Engineer: The target is a YcdB/YcdC repeated domain-containing protein from Lactobacillales, possibly a single domain of it. The site spans several strands and nearby loops.

Target sequence: MENTSNVLKGLVEIPNHYELVNELIEQRNKKKVNIIRYQNQGIYLHNGPRIIEVMEGKHLVSFKNLTEIPEGKLLSIERAKALAEKIFHKFNPTYAKGLTFMRIEQQKRSFIDENSVEQTFPVQWIKFAHRNGSYNWVTLGANGKLIEMEIDSRWDYFHGRRQTEMWDNDDWVLAREGKGPQLPSPNALA

Starting 65-residue minibinder: SKEELILSVENKEGTIVEVYWDEELKKATVKIFYPSGKVLQYNEKFQGDTSKETVREIFKAAFKQ

Here is the predicted structure of the unmutated complex.
């Protein structure tokens, strides 16, 4: 297992007192992945403040960074798009060459804090199609803080739902483990 | 209508997927026809400099995966 902090160097800082919660070996798009979770003091808190990294070998293919409400304002649309392109290029320049920008949407993300209170904040979701037929995105919070990255997400057009496993979604993982209900369409079946 | 059919595929269950491209709107419309007669439709928008051939390539690859 490679040092995951090297993959994120210069993009994300892991907060003080965040420690490894678990590391799993699973499948994503029929390929082996390592799923690495960090939370405060290494204690699992469902939908709480968290960092999740999904690694296909040395490549980060799914990332969630929900540790706090980002400070400041969202970037302009032009700067958000440019930063997203730069992030893809930094991560995998060969892969990035196959990307086509689709659109940017303002959305919201949330987490449940230690007092069981939902904290919600605005983000910009910046979607790209890849010539391999997949969807890919970067999600930026205020001041361009990297909140999510997704590579090679596959859509099942015949069933109208996501095909790719959702290892960065805690409720999806519970469903996969038989410990919670299936998420509704258009989420992937767990 | 200004939509052009750019791709059509059928799976082994007899479900047909058609992709239409509107060059003016830079919009792809995906229509899915089930053997039951059920029809679903999705829309996907692209950046204004995206070519029809790029869109066709993306969807052709998506249906092969």
């Amino acid at each position: 297992m490679e040092n995951t902090s090297n993959v994120l160097k210069g993009l994300v800082e892991i907060p003080n007192h965040y420690e490894l919660v678990n590391e799993l070996i699973e499948q994503r798009n029929k390929k082996k992945v390592n799923i690495i979770r960090y939370q405060n003091q290494g204690i699992y808190l469902h939908n709480g403040p968290r960092i999740i990294e999904v690694m296909e070998g040395k490549h980060l293919v799914s990332f969630k960074n929900l540790t706090e409400i980002p400070e400041g304002k969202l970037l302009s649309i032009e700067r958000a798009k440019a930063l997203a392109e730069k992030i893809f290029h930094k991560f995998n320049p060969t892969y990035a060459k196959g990307l086509t920008f689709m659109r940017i949407e303002q959305q919201k993300r949330s987490f449940i804090d230690e007092n069981s209170v939902e904290q919600t904040f605005p983000v910009q979701w910046i979607k790209f199609a890849h010539r391999n037929g997949s969807y890919n995105w970067v999600t930026l919070g205020a001041n361009g803080k990297l909140i999510e990255m997704e590579i090679d997400s596959r859509w099942d057009y015949f069933h109208g739902r996501r095909q790719t496993e959702m290892w960065d979604n805690d409720d999806w993982v519970l469903a996969r483990e038989g410990k919670g209900p299936q998420l509704p369409s258009p989420n992937a079946l767990a | 209508s200004k939509e052009e059919l750019i791709l059509s595929v059928e799976n082994k269950e007899g479900t047909i997927v058609e992709v239409y491209w509107d060059e003016e709107l830079k919009k792809a419309t995906v229509k899915i026809f089930y053997p039951s007669g059920k029809v679903l439709q999705y829309n996907e928008k692209f950046q204004g400099d995206t070519s029809k051939e790029t869109v066709r390539e993306i969807f052709k690859a998506a249906f092969k995966q």

Analyst: All structures and binding effects here are predicted, not measured. Each candidate makes one swap in the template, meaning the best design so far.

Engineer: Any binding penalty from arginine in place of the binder's Glu44, on strand 4?

Analyst: None predicted, and no bonus either. Glutamate forms salt bridges with target Arg103 and Lys127. Arginine gives those up and puts a like charge near Lys127, but a new hydrogen bond to target Tyr135 may compensate. Glu44 stays.

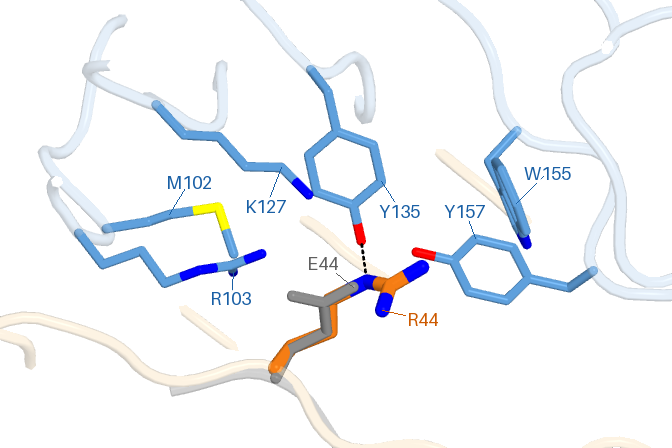
Arginine (orange) in place of Glu44 (gray), with target residues including Arg103, Lys127 and Tyr135 in blue. Only one of the repeated predictions is pictured each time, with dashes for its possible hydrogen bonds; the discussion ignores those that don't recur across predictions.

Engineer: What's the verdict on aspartate in place of Ile58, in the binder's helix?

Analyst: Unfavorable: weaker predicted binding. Isoleucine rests against target Ala129, whereas aspartate only grazes that patch, and binder Ala61 loses contact with target Asn132. Trading a nonpolar contact for an unpartnered charge probably explains the loss.

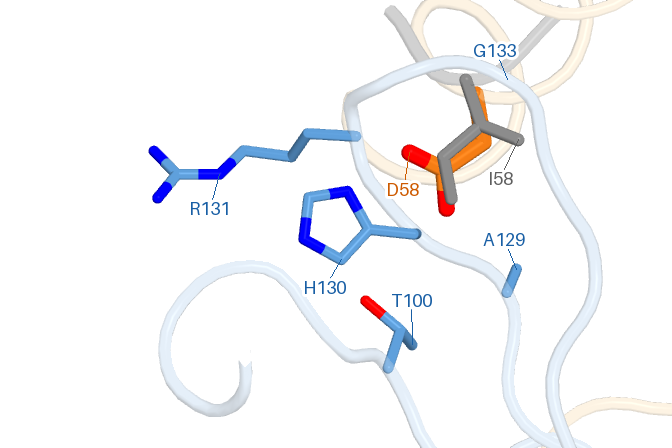
Aspartate in place of Ile58, near target Ala129, His130 and Arg131.

Engineer: Say what phenylalanine in place of Tyr42, on strand 4, does to the interaction.

Analyst: Nothing notable; the modelled interaction holds. Without its hydroxyl, the ring no longer sits steadily against target Tyr157, a contact that appears dispensable here. The template keeps tyrosine.

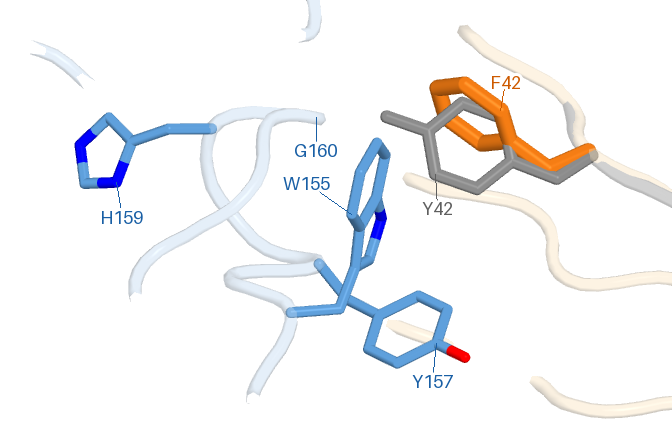
Phenylalanine in place of Tyr42, with target Trp155, Tyr157 and Gly160.

Engineer: Does methionine in place of Ala62, in the helix, bring stronger binding than the template's?

Analyst: Yes, stronger binding is predicted. Alanine touches only target Gly133, while methionine also reaches Tyr135 and Tyr157. Binder Glu44 gains a hydrogen bond to that same Tyr157. A flexible, nonpolar chain plausibly fits well against the aromatic rings. Met62 joins the template.

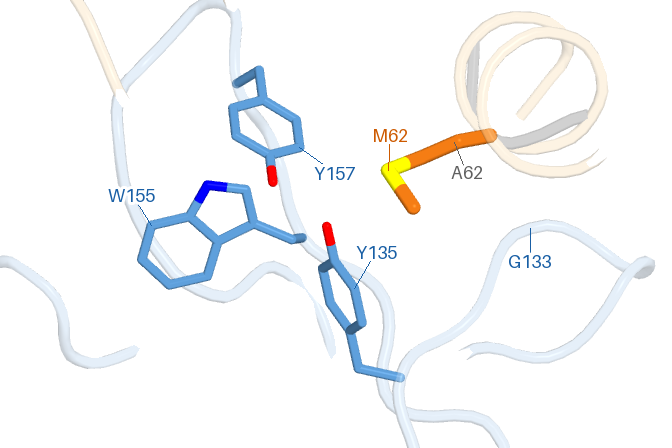
Methionine in place of Ala62, with target Gly133, Tyr135 and Tyr157.

Engineer: Is tryptophan in place of Ile58 an upgrade?

Analyst: No, a large predicted downgrade. On the target, it keeps Ala129, adds Gly133 and Tyr135, and hydrogen-bonds to the backbone of His130 and Ser134, although binder Glu57 parts from target Arg131. These mostly richer contacts don't explain the drop; the bulky ring may strain the fit.

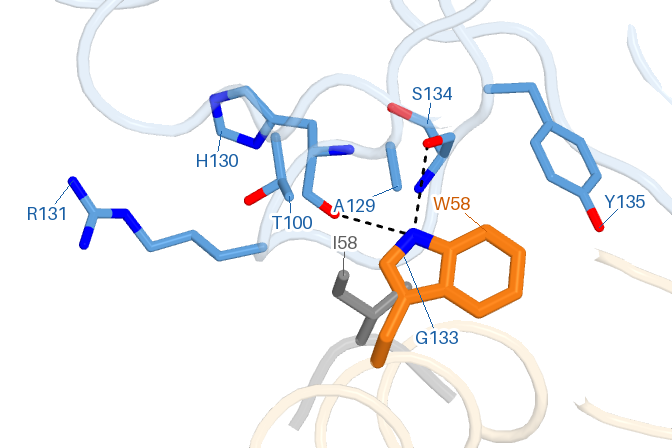
Tryptophan in place of Ile58, with target Ala129, His130, Ser134 and Tyr135.

Engineer: Any penalty from lysine in place of Ile58?

Analyst: Yes, a heavy one in the predictions. Lysine still meets target Ala129 and hydrogen-bonds to Tyr135, but binder Glu57 again loses target Arg131. Partly shielding a charge from water may cost more than the new bond repays. Ile58 stays.

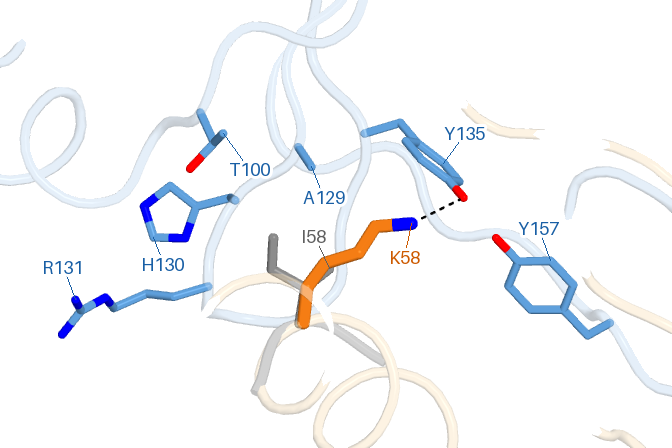
Lysine in place of Ile58, with target Ala129, Arg131 and Tyr135.

Engineer: What's the binding verdict on threonine in place of Ile32, on strand 3?

Analyst: Favorable: stronger computed binding. Isoleucine only skims target Tyr157 and Phe158. Threonine hydrogen-bonds to the Tyr157 backbone and lies against Phe158, so its hydroxyl seems to satisfy a backbone group that isoleucine cannot. Binder Val9, Val17 and Tyr42 also gain contacts with target aromatics, though Glu57 loses target Arg131. Thr32 is carried forward.

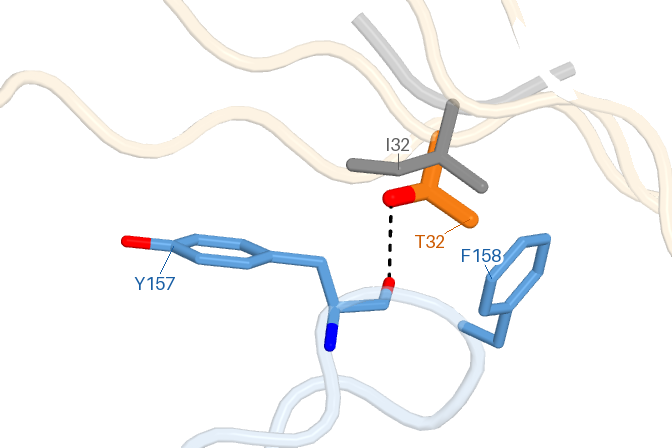
Threonine in place of Ile32, beside target Tyr157 and Phe158.

Engineer: Say what glutamine in place of Tyr34, on the same strand, does to the interaction.

Analyst: It is expected to hold steady. Glutamine preserves the hydrogen bond to target Phe158's backbone but loses tyrosine's packing against that residue, which apparently adds little. The template is unchanged.

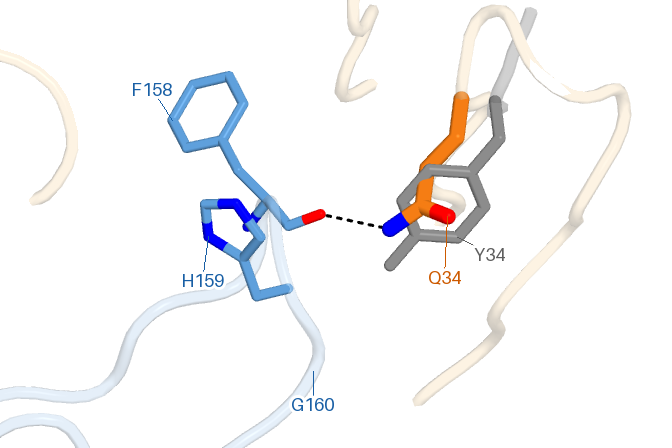
Glutamine in place of Tyr34, with target Phe158, His159 and Gly160.

Engineer: Does serine in place of Ala61, in the helix, strengthen binding?

Analyst: No; predicted binding about matches the template's. Both residues touch target Asn132, and serine adds a hydrogen bond to target Arg131's backbone. That bond may merely replace one with water. Ala61 remains.

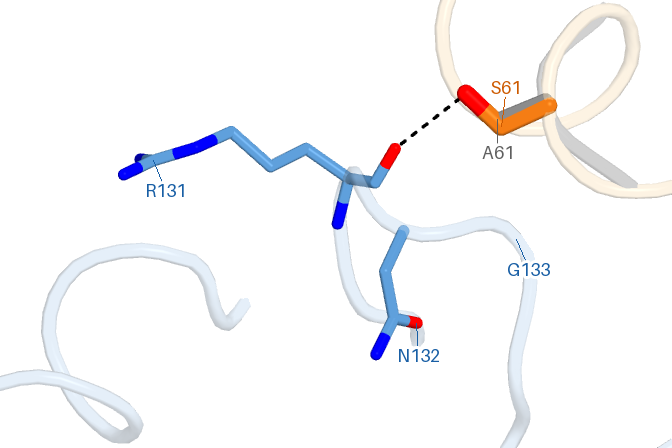
Serine in place of Ala61, with target Arg131, Asn132 and Gly133.

Engineer: Is phenylalanine in place of Glu44 an upgrade?

Analyst: No, a steep computed downgrade. The ring contacts target Met102 and Tyr157, but the salt bridges to Arg103 and Lys127 and the hydrogen bond to Tyr157 vanish. Binder Tyr42 also loses its hold on target Gly160. Since arginine is tolerated in the starting design, the need here may be for polar bonding more than for negative charge.

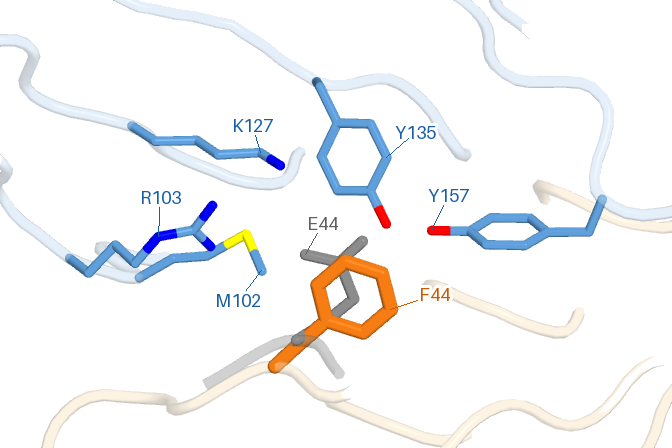
Phenylalanine in place of Glu44, with target Met102, Arg103, Lys127 and Tyr157.

Engineer: Any binding penalty from isoleucine in place of Asn11, on strand 1?

Analyst: Neither penalty nor bonus is predicted. Asparagine touches target Phe158, and isoleucine reaches Tyr157 too. Binder Lys12 and Gln47 gain contacts while Val9 and Val17 lose theirs, so the changes may cancel. Asn11 stays.

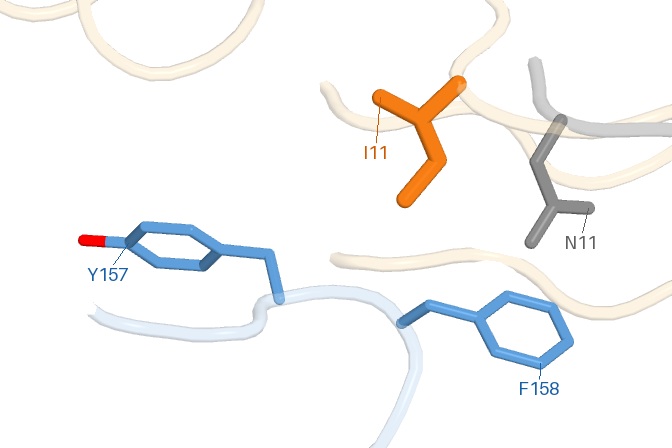
Isoleucine in place of Asn11, beside target Tyr157 and Phe158.

Engineer: What's the verdict on valine in place of Tyr34?

Analyst: Indifferent: no real change in modelled binding. The short side chain gives up both the packing and the backbone hydrogen bond at target Phe158, suggesting that neither is essential. The template retains Tyr34.

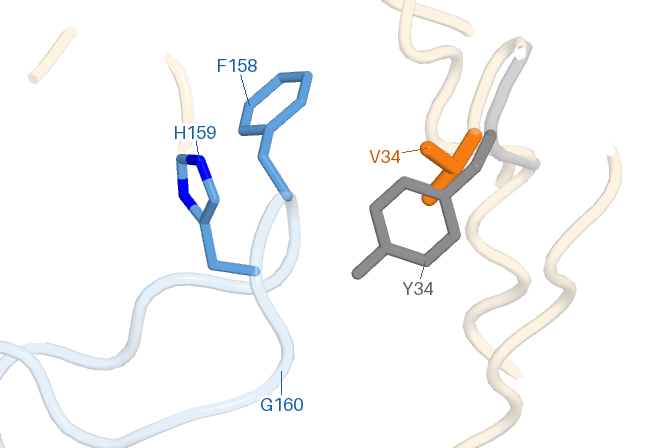
Valine in place of Tyr34, with target Phe158, His159 and Gly160.

Engineer: Say what leucine in place of Lys45, on strand 4, does to the interaction.

Analyst: It tightens the predicted interaction. Lysine hardly reaches target Met102 and Arg103, whereas leucine settles against Arg103. It probably suits the hydrocarbon stretch of that arginine while removing a like charge nearby. Leu45 enters the template.

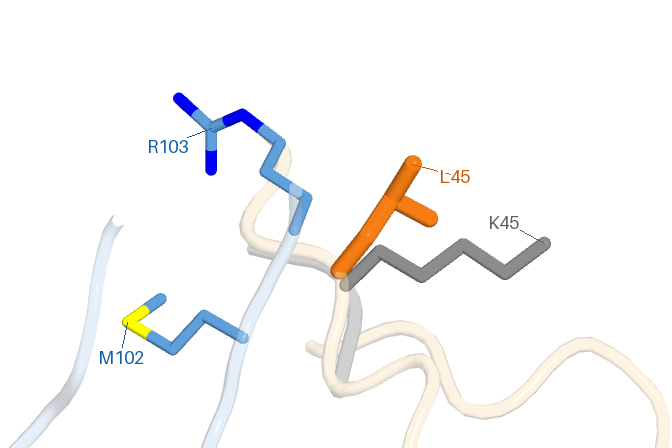
Leucine in place of Lys45, beside target Met102 and Arg103.

Engineer: Does phenylalanine in place of Leu40, also on strand 4, give stronger binding?

Analyst: No; computed binding stays level. Leucine just brushes target Gly160, and phenylalanine finds no lasting partner. Binder Gln65 gains a hydrogen bond to target Gly133's backbone, perhaps offsetting binder Tyr42's lost grip on Gly160. Leu40 stays.

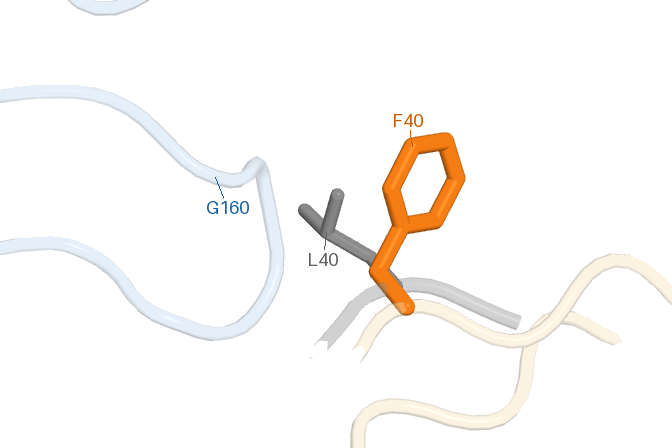
Phenylalanine in place of Leu40, with target Gly160.

Engineer: Is histidine in place of Tyr42 an upgrade?

Analyst: No, more of a predicted sidegrade. The smaller ring still meets target Tyr157 but loses the packing and backbone hydrogen bond at Gly160, seemingly at little cost. Tyrosine is kept.

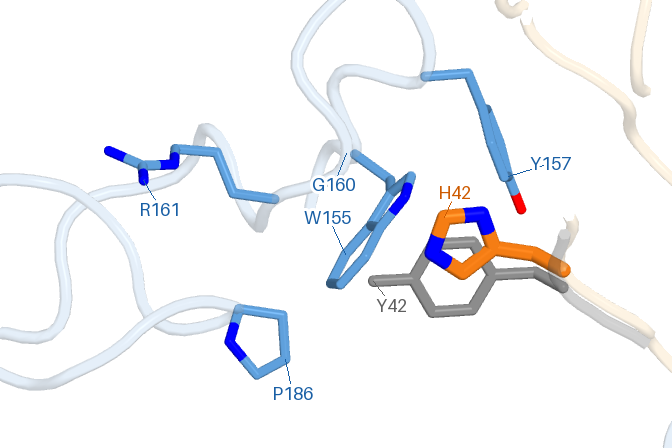
Histidine in place of Tyr42, with target Trp155, Tyr157 and Gly160.

Engineer: Any penalty from asparagine in place of Ile58?

Analyst: None is expected, nor any bonus, so isoleucine stays. Asparagine only skims target Ala129 and its surroundings, while binder Glu44 gains packing against target Tyr157. Aspartate sits just as loosely yet fares worse, which points to charge as its problem, although the templates differ.

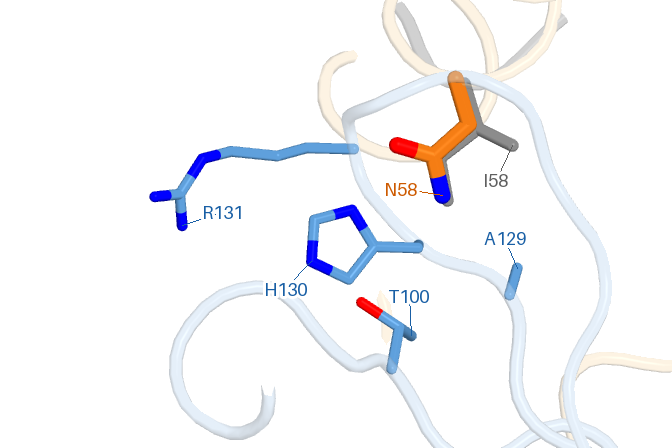
Asparagine in place of Ile58, near target Thr100, Ala129 and Arg131.

Engineer: Which candidate is best overall?

Analyst: The one combining Thr32, Leu45 and Met62. Its predicted binding is far better than the starting design's, and its interface is modelled with confidence.

Its sequence: SKEELILSVENKEGTIVEVYWDEELKKATVKTFYPSGKVLQYNELFQGDTSKETVREIFKAMFKQ

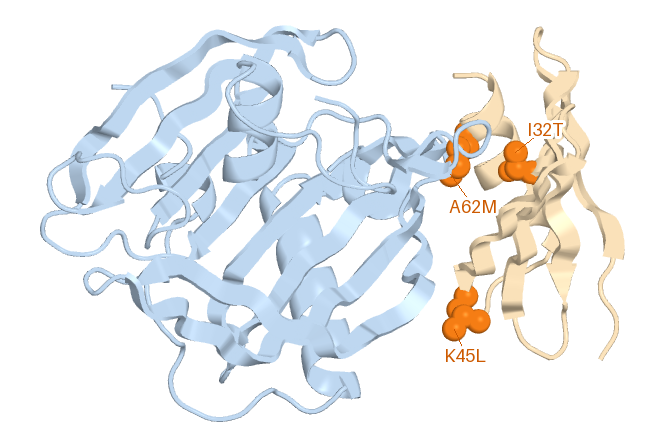
The whole complex, with the target pale blue, the binder pale orange, and the Thr32, Leu45 and Met62 side chains as orange spheres.

Engineer: So what does this target want from a binder?

Analyst: The predictions favor surrounding target Tyr157 and Phe158 with largely nonpolar side chains, such as binder Val17, Val30, Phe59 and Phe63, plus a small hydrogen-bonding residue at 32 for the loop's backbone. They also favor a long, flexible nonpolar residue at 62 reaching target Tyr135 and Tyr157, a nonpolar one at 45 against target Arg103, and a polar one at 44, where glutamate pairs with target Arg103 and Lys127.

Binder position 58, facing target Ala129, appears best kept compact and uncharged, while 11, 34, 40, 42 and 61 tolerate the swaps tried. The predictions argue against charge or great bulk at 58, phenylalanine at 44, and assuming that more contacts mean a better design.